The target is a DUF4242 domain-containing protein, or one domain of it: MAKYLIIHALPAPVPMAQAEAVAKTAKSHSSADAYWVSSWVQLDDKGDVAKILCEWDAKDAAVLKNLLEAMKNAFPNFPVDGPYPMKKVDGESYR

The starting binder is an antibody Fv: VH: QVQLVQSGAEVKKPGASVKVSCKASGYTFIFQGMHWVRQAPGQGLEWMGYIVIYDGGTKYNEKFKGKATMTSDTSASTAYMELSSLRSDDTAVYYCARVGEAIMAFAYWGQGTTVTVSS VL: DIVMTQSPSTLSASVGDRVTITCKASQSVSNYLAWYQQKPGKAPKLLISDASTLQSGVPSRFSGSGSGTEFTLTISSLQPDDFATYFCQQYLSAPTTFGQGTKLEIK

The predicted pose of the binder on its target:
């Protein structure tokens, strides 16, 4: 499994409850071939969601790209950017 | 509860236009797209396109480019689809539809608007 | 465009029968497939999403299976309320496309 980043840069900040709909979609479409691991949610000064950074494990970029295409067609007002290959660098490894 | 309530049936002459409305309630309108689906009499379903409510961006099925125009009025929580230069083969039921919250299929449908184009 | 082909076009059956409707895609749609029920004069009702996920409020006699290019909808014991037209839909790629429908009629 390789690690990928998917970015949702929202055109306007949304309440956290609306971002949770994305989380439910990501979880319901996790599989052995493409699995949502976690997300970072970037907040604005009001605590509303401006950007979501989603960590995925997938067999390859093609499997994840299929999911992203389906999501773009289903949820057209929710931008999708990626997948971007990722390598984790642990700060503890430089102690 | 999510509800999509469409405008009433329309009878039009060839060459006219029609604007179908879809009023949404039970959710925050700008956070979802709106899709349009048509069904000719005795036929299957055809996806026509969607509108991104937040910015008005659209994607059309190529078959309906130039025929359909999708717009919205966020203050009225209403999406619109206008059909121009109507022909008899535009006779159909037109649905607005929305995907589910965590479901990429159409969980919510308007009741449909029958548009009849006849001489 | 991905073509969705249903079979049969019309199916006659009796209450209590087990029925199966098939949907074939012209290319793989992975599991991005839904099934709808439609009664005359009504909007479609979503029964199953993602090939096999039963929607809330849909009776357990309905089930879906398949992936890739071939999918089935099964009604394990047909009830009077189940006589309707059934459609499959792929939503992997735009334009999302539907099968031509299967009319399930009383025998």
């Amino acid at each position: 499994m390789a690690k990928y980043l998917i970015i949702h840069a929202l055109p306007a900040p949304v309440p956290m409850a609306q971002a949770e709909a994305v989380a439910k979609t990501a979880k319901s479409h996790s599989s052995a071939d493409a699995y949502w691991v976690s997300s970072w949610v970037q907040l604005d000064d009001k605590g509303d969601v401006a950007k979501i950074l989603c960590e995925w494990d997938a067999k390859d970029a093609a499997v994840l790209k299929n999911l992203l295409e389906a999501m773009k067609n289903a949820f057209p007002n929710f931008p999708v950017d990626g997948p971007y290959p990722m390598k984790k660098v642990d700060g503890e490894s430089y102690r | 509860q999510v509800q999509l309530v469409q405008s009433g049936a329309e009878v039009k002459k060839p060459g006219a236009s029609v604007k179908v409305s879809c009023k949404a309630s039970g959710y925050t309108f700008i956070f979802q797209g709106m899709h349009w689906v048509r069904q000719a009499p005795g036929q299957g379903l055809e996806w026509m396109g969607y509108i991104v409510i937040y910015d008005g961006g659209t994607k059309y099925n190529e078959k309906f480019k130039g025929k359909a125009t999708m717009t919205s009025d966020t203050s009225a929580s209403t999406a619109y689809m206008e059909l121009s230069s109507l022909r008899s083969d535009d006779t159909a039921v037109y649905y607005c539809a929305r995907v589910g919250e965590a479901i990429m299929a159409f969980a919510y449908w308007g009741q449909g608007t029958t548009v009849t184009v006849s001489s | 465009d991905i073509v969705m082909t249903q079979s049969p076009s019309t199916l006659s059956a009796s209450v209590g029968d087990r029925v199966t409707i098939t949907c074939k895609a012209s290319q793989s749609v992975s599991n991005y497939l839904a099934w709808y029920q439609q009664k005359p004069g009504k909007a479609p009702k979503l029964l199953i999403s993602d090939a096999s996920t039963l929607q809330s409020g849909v009776p357990s006699r309905f089930s879906g299976s398949g992936s890739g290019t071939e999918f089935t909808l099964t009604i394990s014991s047909l009830q009077p309320d189940d006589f309707a037209t059934y459609f499959c839909q792929q939503y992997l790629s735009a334009p999302t496309t539907f099968g031509q429908g299967t009319k399930l009629e009383i025998k």

The site spans target helices bearing Gln18, Lys24, His29 and Asn66 to Ala74, and loops that include Val14 and Phe75 to Asn77. Antibody residues are labelled heavy or light and numbered sequentially along each chain; unlabelled residues belong to the target. All structures and outcomes come from comparing computed models of the interface, and none is measured. Each round edits the best design so far, called the parent.

Round 1 puts arginine in place of heavy Tyr54 and glycine in place of light Ala94, and ranks far worse. In the parent, the tyrosine rests on Pro11 and the alanine grazes Asn73. The variant cannot be placed reliably on the target, and neither edit can be singled out.

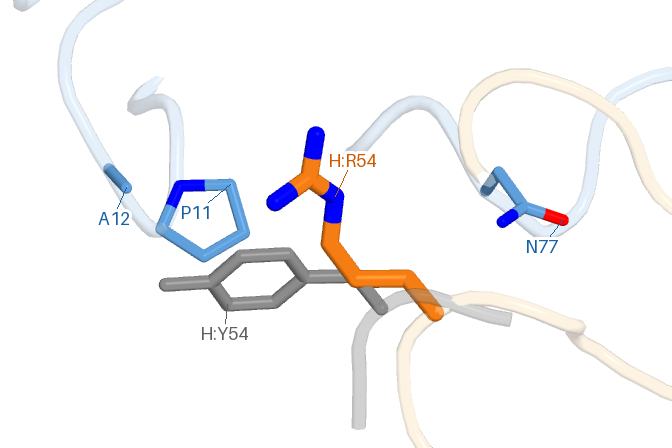
Arginine (orange) in place of heavy Tyr54 (gray), with target Pro11, Ala12 and Asn77 (blue). Throughout, dashed lines are the polar contacts of just the one model drawn; the text goes by what most predictions agree on, which may be fewer bonds.

With tyrosine in place of heavy Val99 and phenylalanine in place of light Tyr91, round 2 is predicted to bind far worse. The valine lies against Ala74 and Phe75, while light Tyr91 only brushes Ala70. A ring may crowd the valine's space, but the new complex is too uncertain to show this.

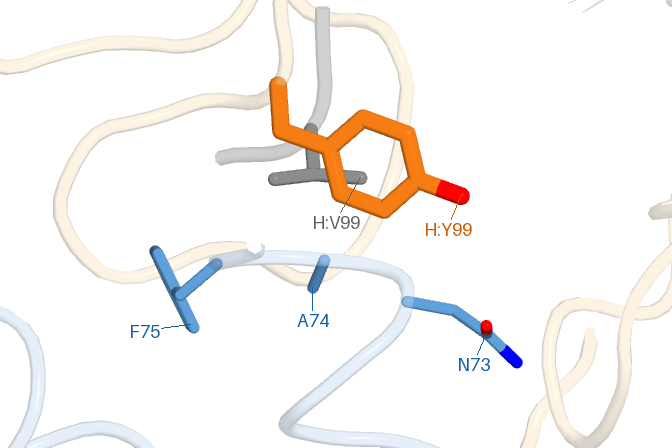
Tyrosine in place of heavy Val99, with target Asn73, Ala74 and Phe75.

Round 3 has phenylalanine in place of heavy Met104 and arginine in place of light Leu92, and predicted binding is far weaker. The methionine occupies a largely nonpolar pocket formed by His29, Ala70, Met71, Ala74 and Phe75, and the leucine meets Asn66. No dependable arrangement emerges; the rigid ring, the new charge or both could be responsible.

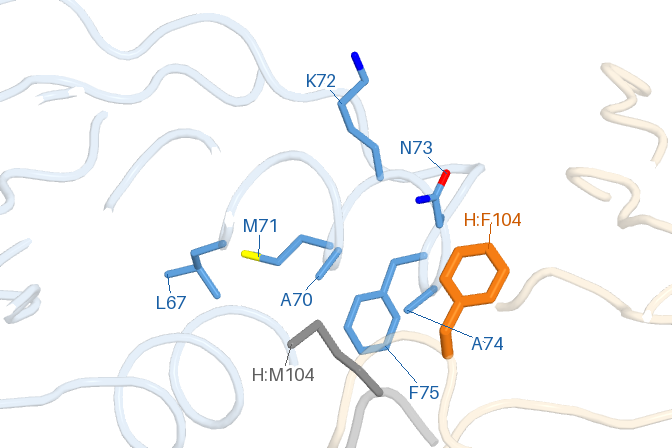
Phenylalanine in place of heavy Met104, overlaid on the parent's pose, with target Leu67 and Ala70 to Phe75.

Isoleucine in place of heavy Met104 and tyrosine in place of light Leu92 rank far worse in round 4. The same pocket and Asn66 contact are affected, and again the binding geometry is unresolved. Because the edits come together, the loss cannot be assigned to either side chain.

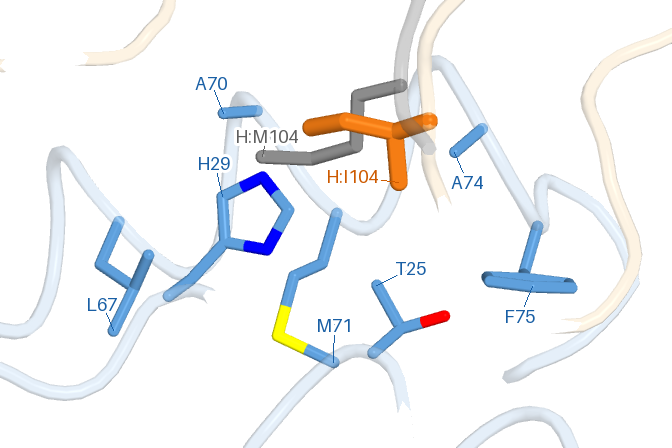
Isoleucine in place of heavy Met104, with target Thr25, His29, Met71 and Phe75.

In round 5, glutamine in place of light Tyr32 and asparagine in place of light Asp50 are expected to reduce affinity greatly. The glutamine still reaches His29 but loses the ring's packing against Leu67 and Ala70. The asparagine hydrogen-bonds to the Ser28 backbone, whereas the aspartate bonds to His29. Both losses plausibly loosen the light chain's hold.

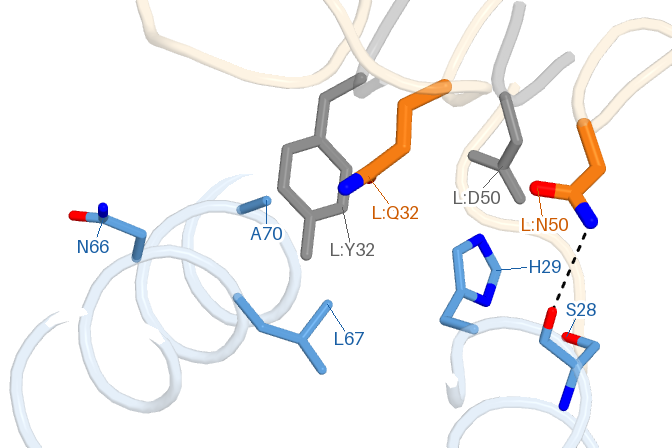
Glutamine in place of light Tyr32 and asparagine in place of light Asp50, with target Ser28, His29, Leu67 and Ala70.

Round 6 puts leucine in place of both heavy Gln32 and heavy Met104, and is predicted to bind better. Heavy Leu32 settles against Phe75, which the glutamine hardly reaches, giving that ring a nonpolar partner. Heavy Leu104 keeps His29, Ala70 and Met71 and exchanges Ala74 and Phe75 for Thr25. Elsewhere, heavy Thr28 and heavy Phe29 engage Gln18, while contacts such as that of heavy Tyr54 with Pro11 lapse. The edits share the credit, and both are carried forward.

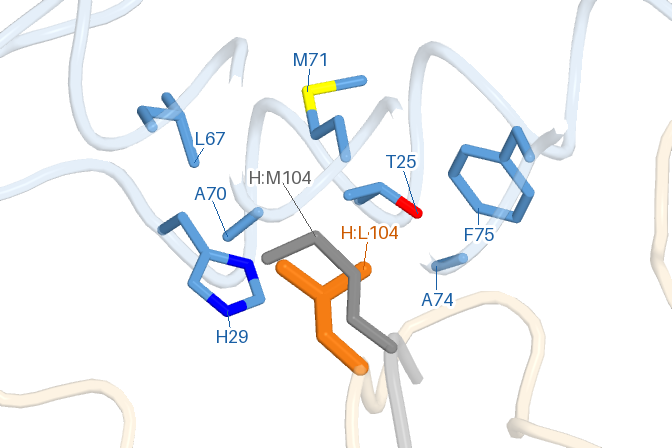
Leucine in place of heavy Met104, with target Thr25, His29, Ala70 and Met71.

Tyrosine in place of heavy Leu104 ranks worse in round 7. The ring retains His29, Ala70 and Met71, adds Ala74 and Phe75, and hydrogen-bonds to Thr25. These contacts do not explain the decline, though the pocket may accommodate a bulky aromatic group less comfortably than an aliphatic one.

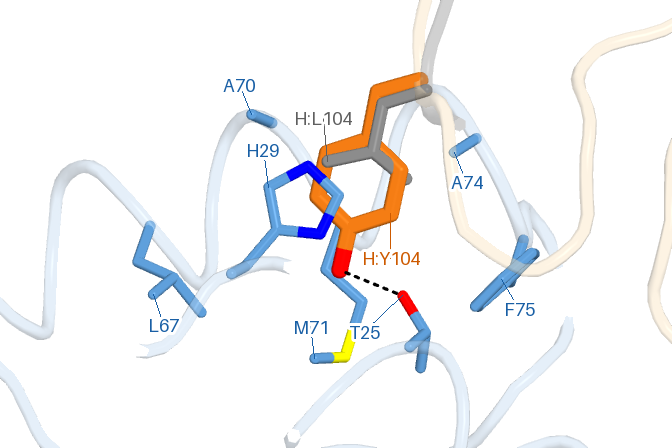
Tyrosine in place of heavy Leu104, with target Thr25, His29, Ala74 and Phe75.

Round 8 combines glutamine in place of heavy Leu104 with tyrosine in place of light Ala94, and predicted binding is far weaker. The variant has no trustworthy placement. Burying an amide where leucine meets Ala70 and Met71 could be costly, as could added bulk beside Asn73.

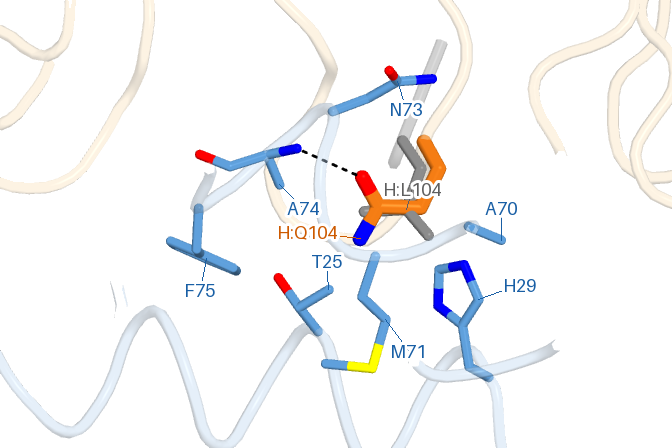
Glutamine in place of heavy Leu104, with target Thr25, His29, Ala70 and Met71.

With arginine in place of light Tyr91, round 9 is predicted to bind worse. In this parent the tyrosine's backbone hydrogen-bonds to Asn73, whereas the arginine only skims Ala70, Asn73 and Ala74. It appears to introduce a charge without a partner, although heavy-chain contacts also shift.

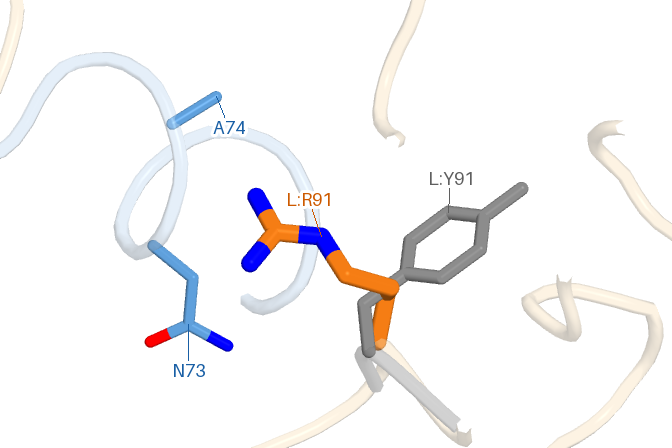
Arginine in place of light Tyr91, with target Asn73 and Ala74.

In round 10, glycine in place of heavy Ala102 is expected to enhance affinity. The alanine's contact with Lys24 disappears, but the backbone hydrogen bond to Ser28 remains. Heavy Ile30 gains a backbone bond to Asn77 and heavy Phe31 reaches Phe75, while heavy Glu101 loses its backbone bond to Thr25. Glycine's small size and flexibility may let the heavy loops seat more favorably. This variant becomes the parent.

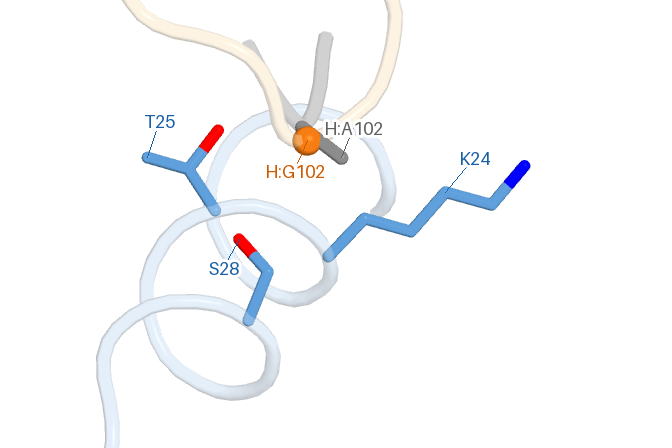
Glycine in place of heavy Ala102, with target Lys24, Thr25 and Ser28.

Round 11, with aspartate in place of heavy Val99, ranks far worse. Either side chain lies against Ala74, but a carboxylate there probably sheds water with little compensation from a methyl group. The backbone bond from heavy Ile30 to Asn77 is also lost.

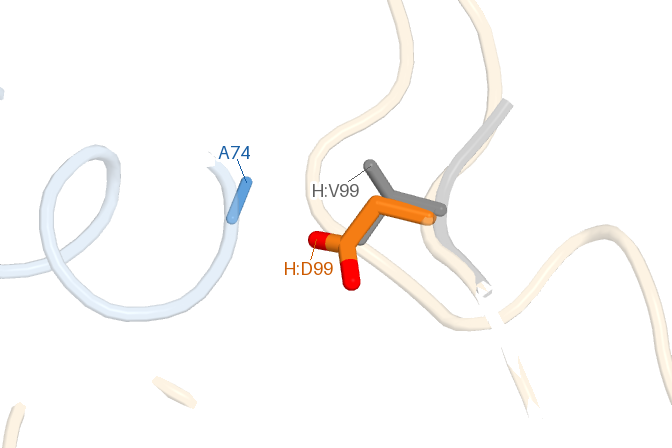
Aspartate in place of heavy Val99, with target Ala74.

Tryptophan in place of heavy Phe31 leaves predicted binding about the same in round 12. The phenylalanine nestles among Leu10, Val14, Gln18, Phe75, Asn77 and Phe78. Tryptophan keeps these neighbors and adds Val22, a gain perhaps offset by losing the bond between heavy Ile30 and Asn77. The parent retains phenylalanine.

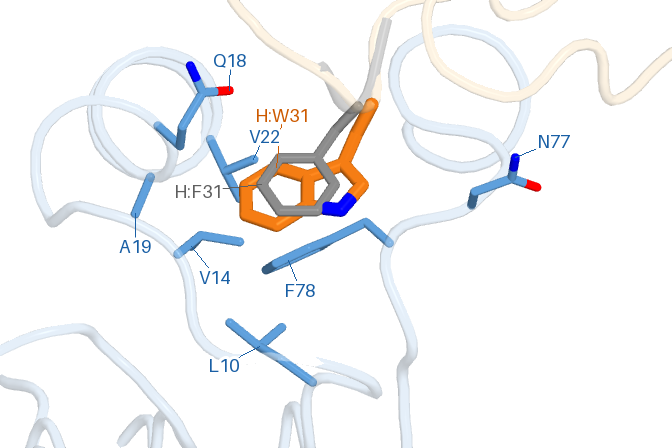
Tryptophan in place of heavy Phe31, with target Leu10, Val14, Val22 and Phe78.

Round 13 tests tyrosine in place of light Ala94 alone, and it ranks worse. Where alanine scarcely meets Asn73, tyrosine packs against and hydrogen-bonds to both Lys72 and Asn73. However, the bond between the backbones of heavy Gly33 and Ala74 disappears, suggesting that the local gains disturb the fit nearby. The steeper fall in round 8, on an earlier parent, hints that heavy Gln104 carries its own penalty.

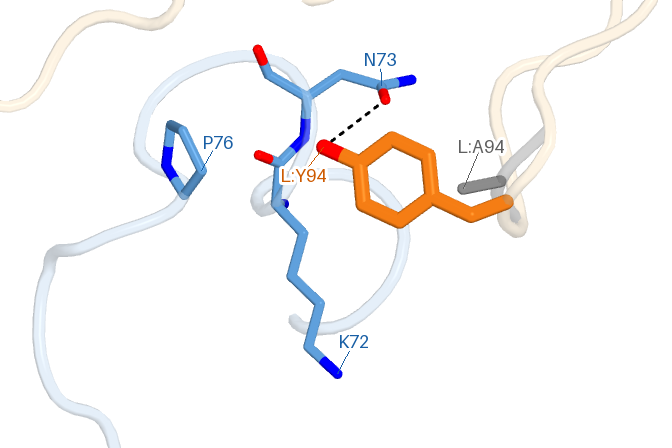
Tyrosine in place of light Ala94, with target Lys72, Asn73 and Pro76.

Threonine in place of heavy Phe31 and valine in place of light Ala94 make predicted binding far weaker in round 14. The threonine keeps only Gln18 from the ring's surroundings. The valine meets Asn73, and heavy Gly33 again loses its bond to Ala74. Emptying the hydrophobic pocket is a likely cause, though the valine may contribute.

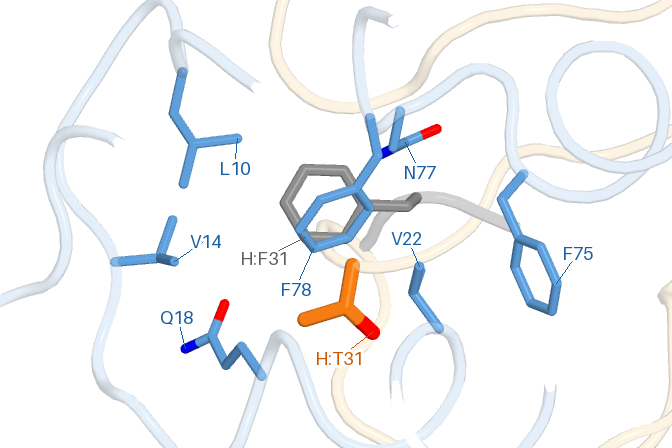
Threonine in place of heavy Phe31, with target Leu10, Val14, Gln18 and Phe78.

Round 15 puts alanine in place of heavy Gly33 and isoleucine in place of heavy Leu104, and ranks about level with the parent. The alanine preserves the backbone bond to Ala74 and adds contact with Pro76, while isoleucine has the same partners as leucine. Isoleucine thus seems acceptable here, so the loss in round 4 may reflect light Tyr92 or the different parent. Neither edit is kept.

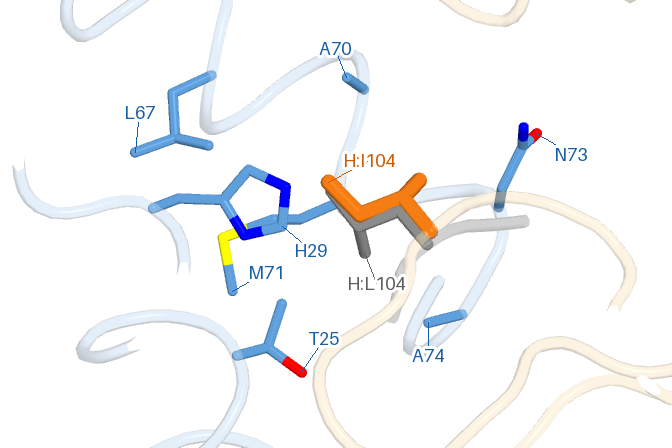
Isoleucine in place of heavy Leu104, with target Thr25, His29, Ala70 and Met71.

In round 16, serine in place of heavy Phe29 and lysine in place of heavy Phe31 are expected to reduce affinity sharply. The serine gives up packing against Gln18 and Ala21 and finds no lasting partner. The lysine, like threonine before it, touches only Gln18, and backbone bonds to Asn77 and Ala74 vanish. A charged chain probably substitutes poorly for a buried ring, but the two effects are not separated.

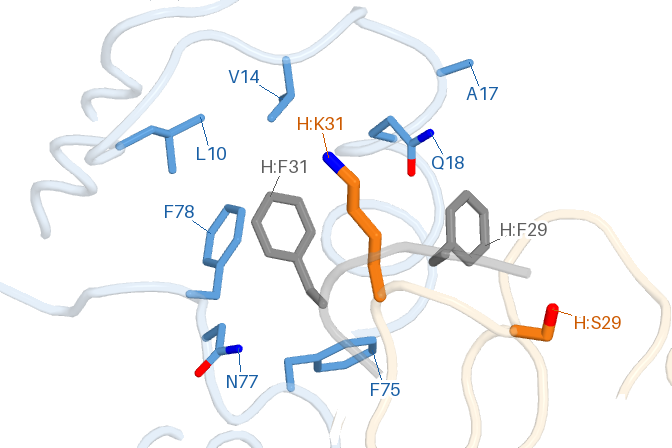
Lysine in place of heavy Phe31 and serine in place of heavy Phe29, with target Leu10, Val14, Gln18 and Phe75.

With asparagine in place of heavy Phe29 and leucine in place of light Thr96, round 17 is predicted to bind better. The asparagine trades packing against Gln18 and Ala21 for hydrogen bonds to the side chain and backbone of Gln18, a natural role for an amide. The leucine reaches Asn73, where threonine makes no consistent contact, and the backbones of light Tyr91 and light Leu92 also bond to Asn73. Either edit or both may drive the gain, and both are kept.

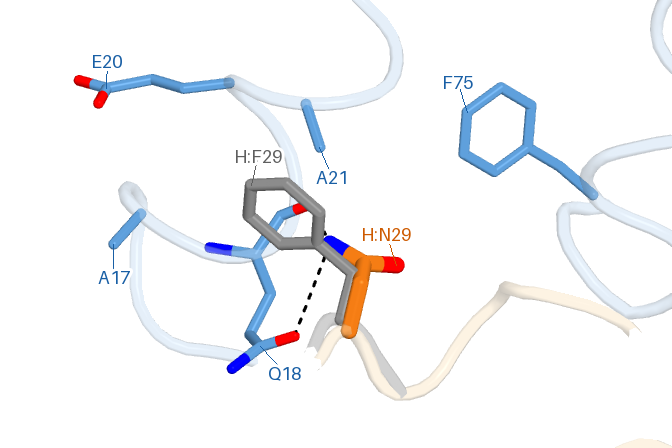
Asparagine in place of heavy Phe29, with target Ala17, Gln18 and Ala21.

The round 17 variant is the best overall and ranks far better than the start. It carries heavy Asn29, heavy Leu32, heavy Gly102, heavy Leu104 and light Leu96.

Its sequence is: VH: QVQLVQSGAEVKKPGASVKVSCKASGYTNIFLGMHWVRQAPGQGLEWMGYIVIYDGGTKYNEKFKGKATMTSDTSASTAYMELSSLRSDDTAVYYCARVGEGILAFAYWGQGTTVTVSS VL: DIVMTQSPSTLSASVGDRVTITCKASQSVSNYLAWYQQKPGKAPKLLISDASTLQSGVPSRFSGSGSGTEFTLTISSLQPDDFATYFCQQYLSAPLTFGQGTKLEIK

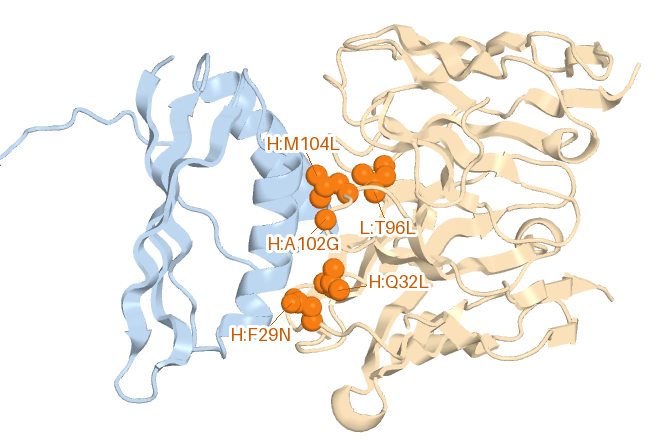
The whole final complex, with the target pale blue, the binder pale orange and side chains that differ from the start as orange spheres.

Against this target, the predictions favor filling two largely hydrophobic pockets. Heavy position 31 suits an aromatic ring, phenylalanine or tryptophan, among Leu10, Val14, Phe75 and Phe78. Heavy position 104 suits an aliphatic chain such as leucine against Thr25, His29, Ala70 and Met71. Nonpolar heavy Leu32 and heavy Val99 cover Phe75 and Ala74, light Tyr32 covers Leu67 and Ala70, and glycine is preferred to alanine at heavy position 102.

Around this core, the favored design pairs with the target's polar groups: heavy Asn29 with Gln18, light Asp50 with His29, the heavy Gly33 backbone with that of Ala74, and the light-chain backbone with Asn73, alongside packing by light Leu96. Several of these preferences rest on paired edits. Single edits argue against aspartate at heavy position 99, arginine at light position 91, and tyrosine at heavy position 104 or light position 94, while paired edits caution against polar side chains in either pocket. Additional contacts alone do not ensure stronger predicted binding; the models favor side chains that fit while leaving neighboring backbone bonds intact.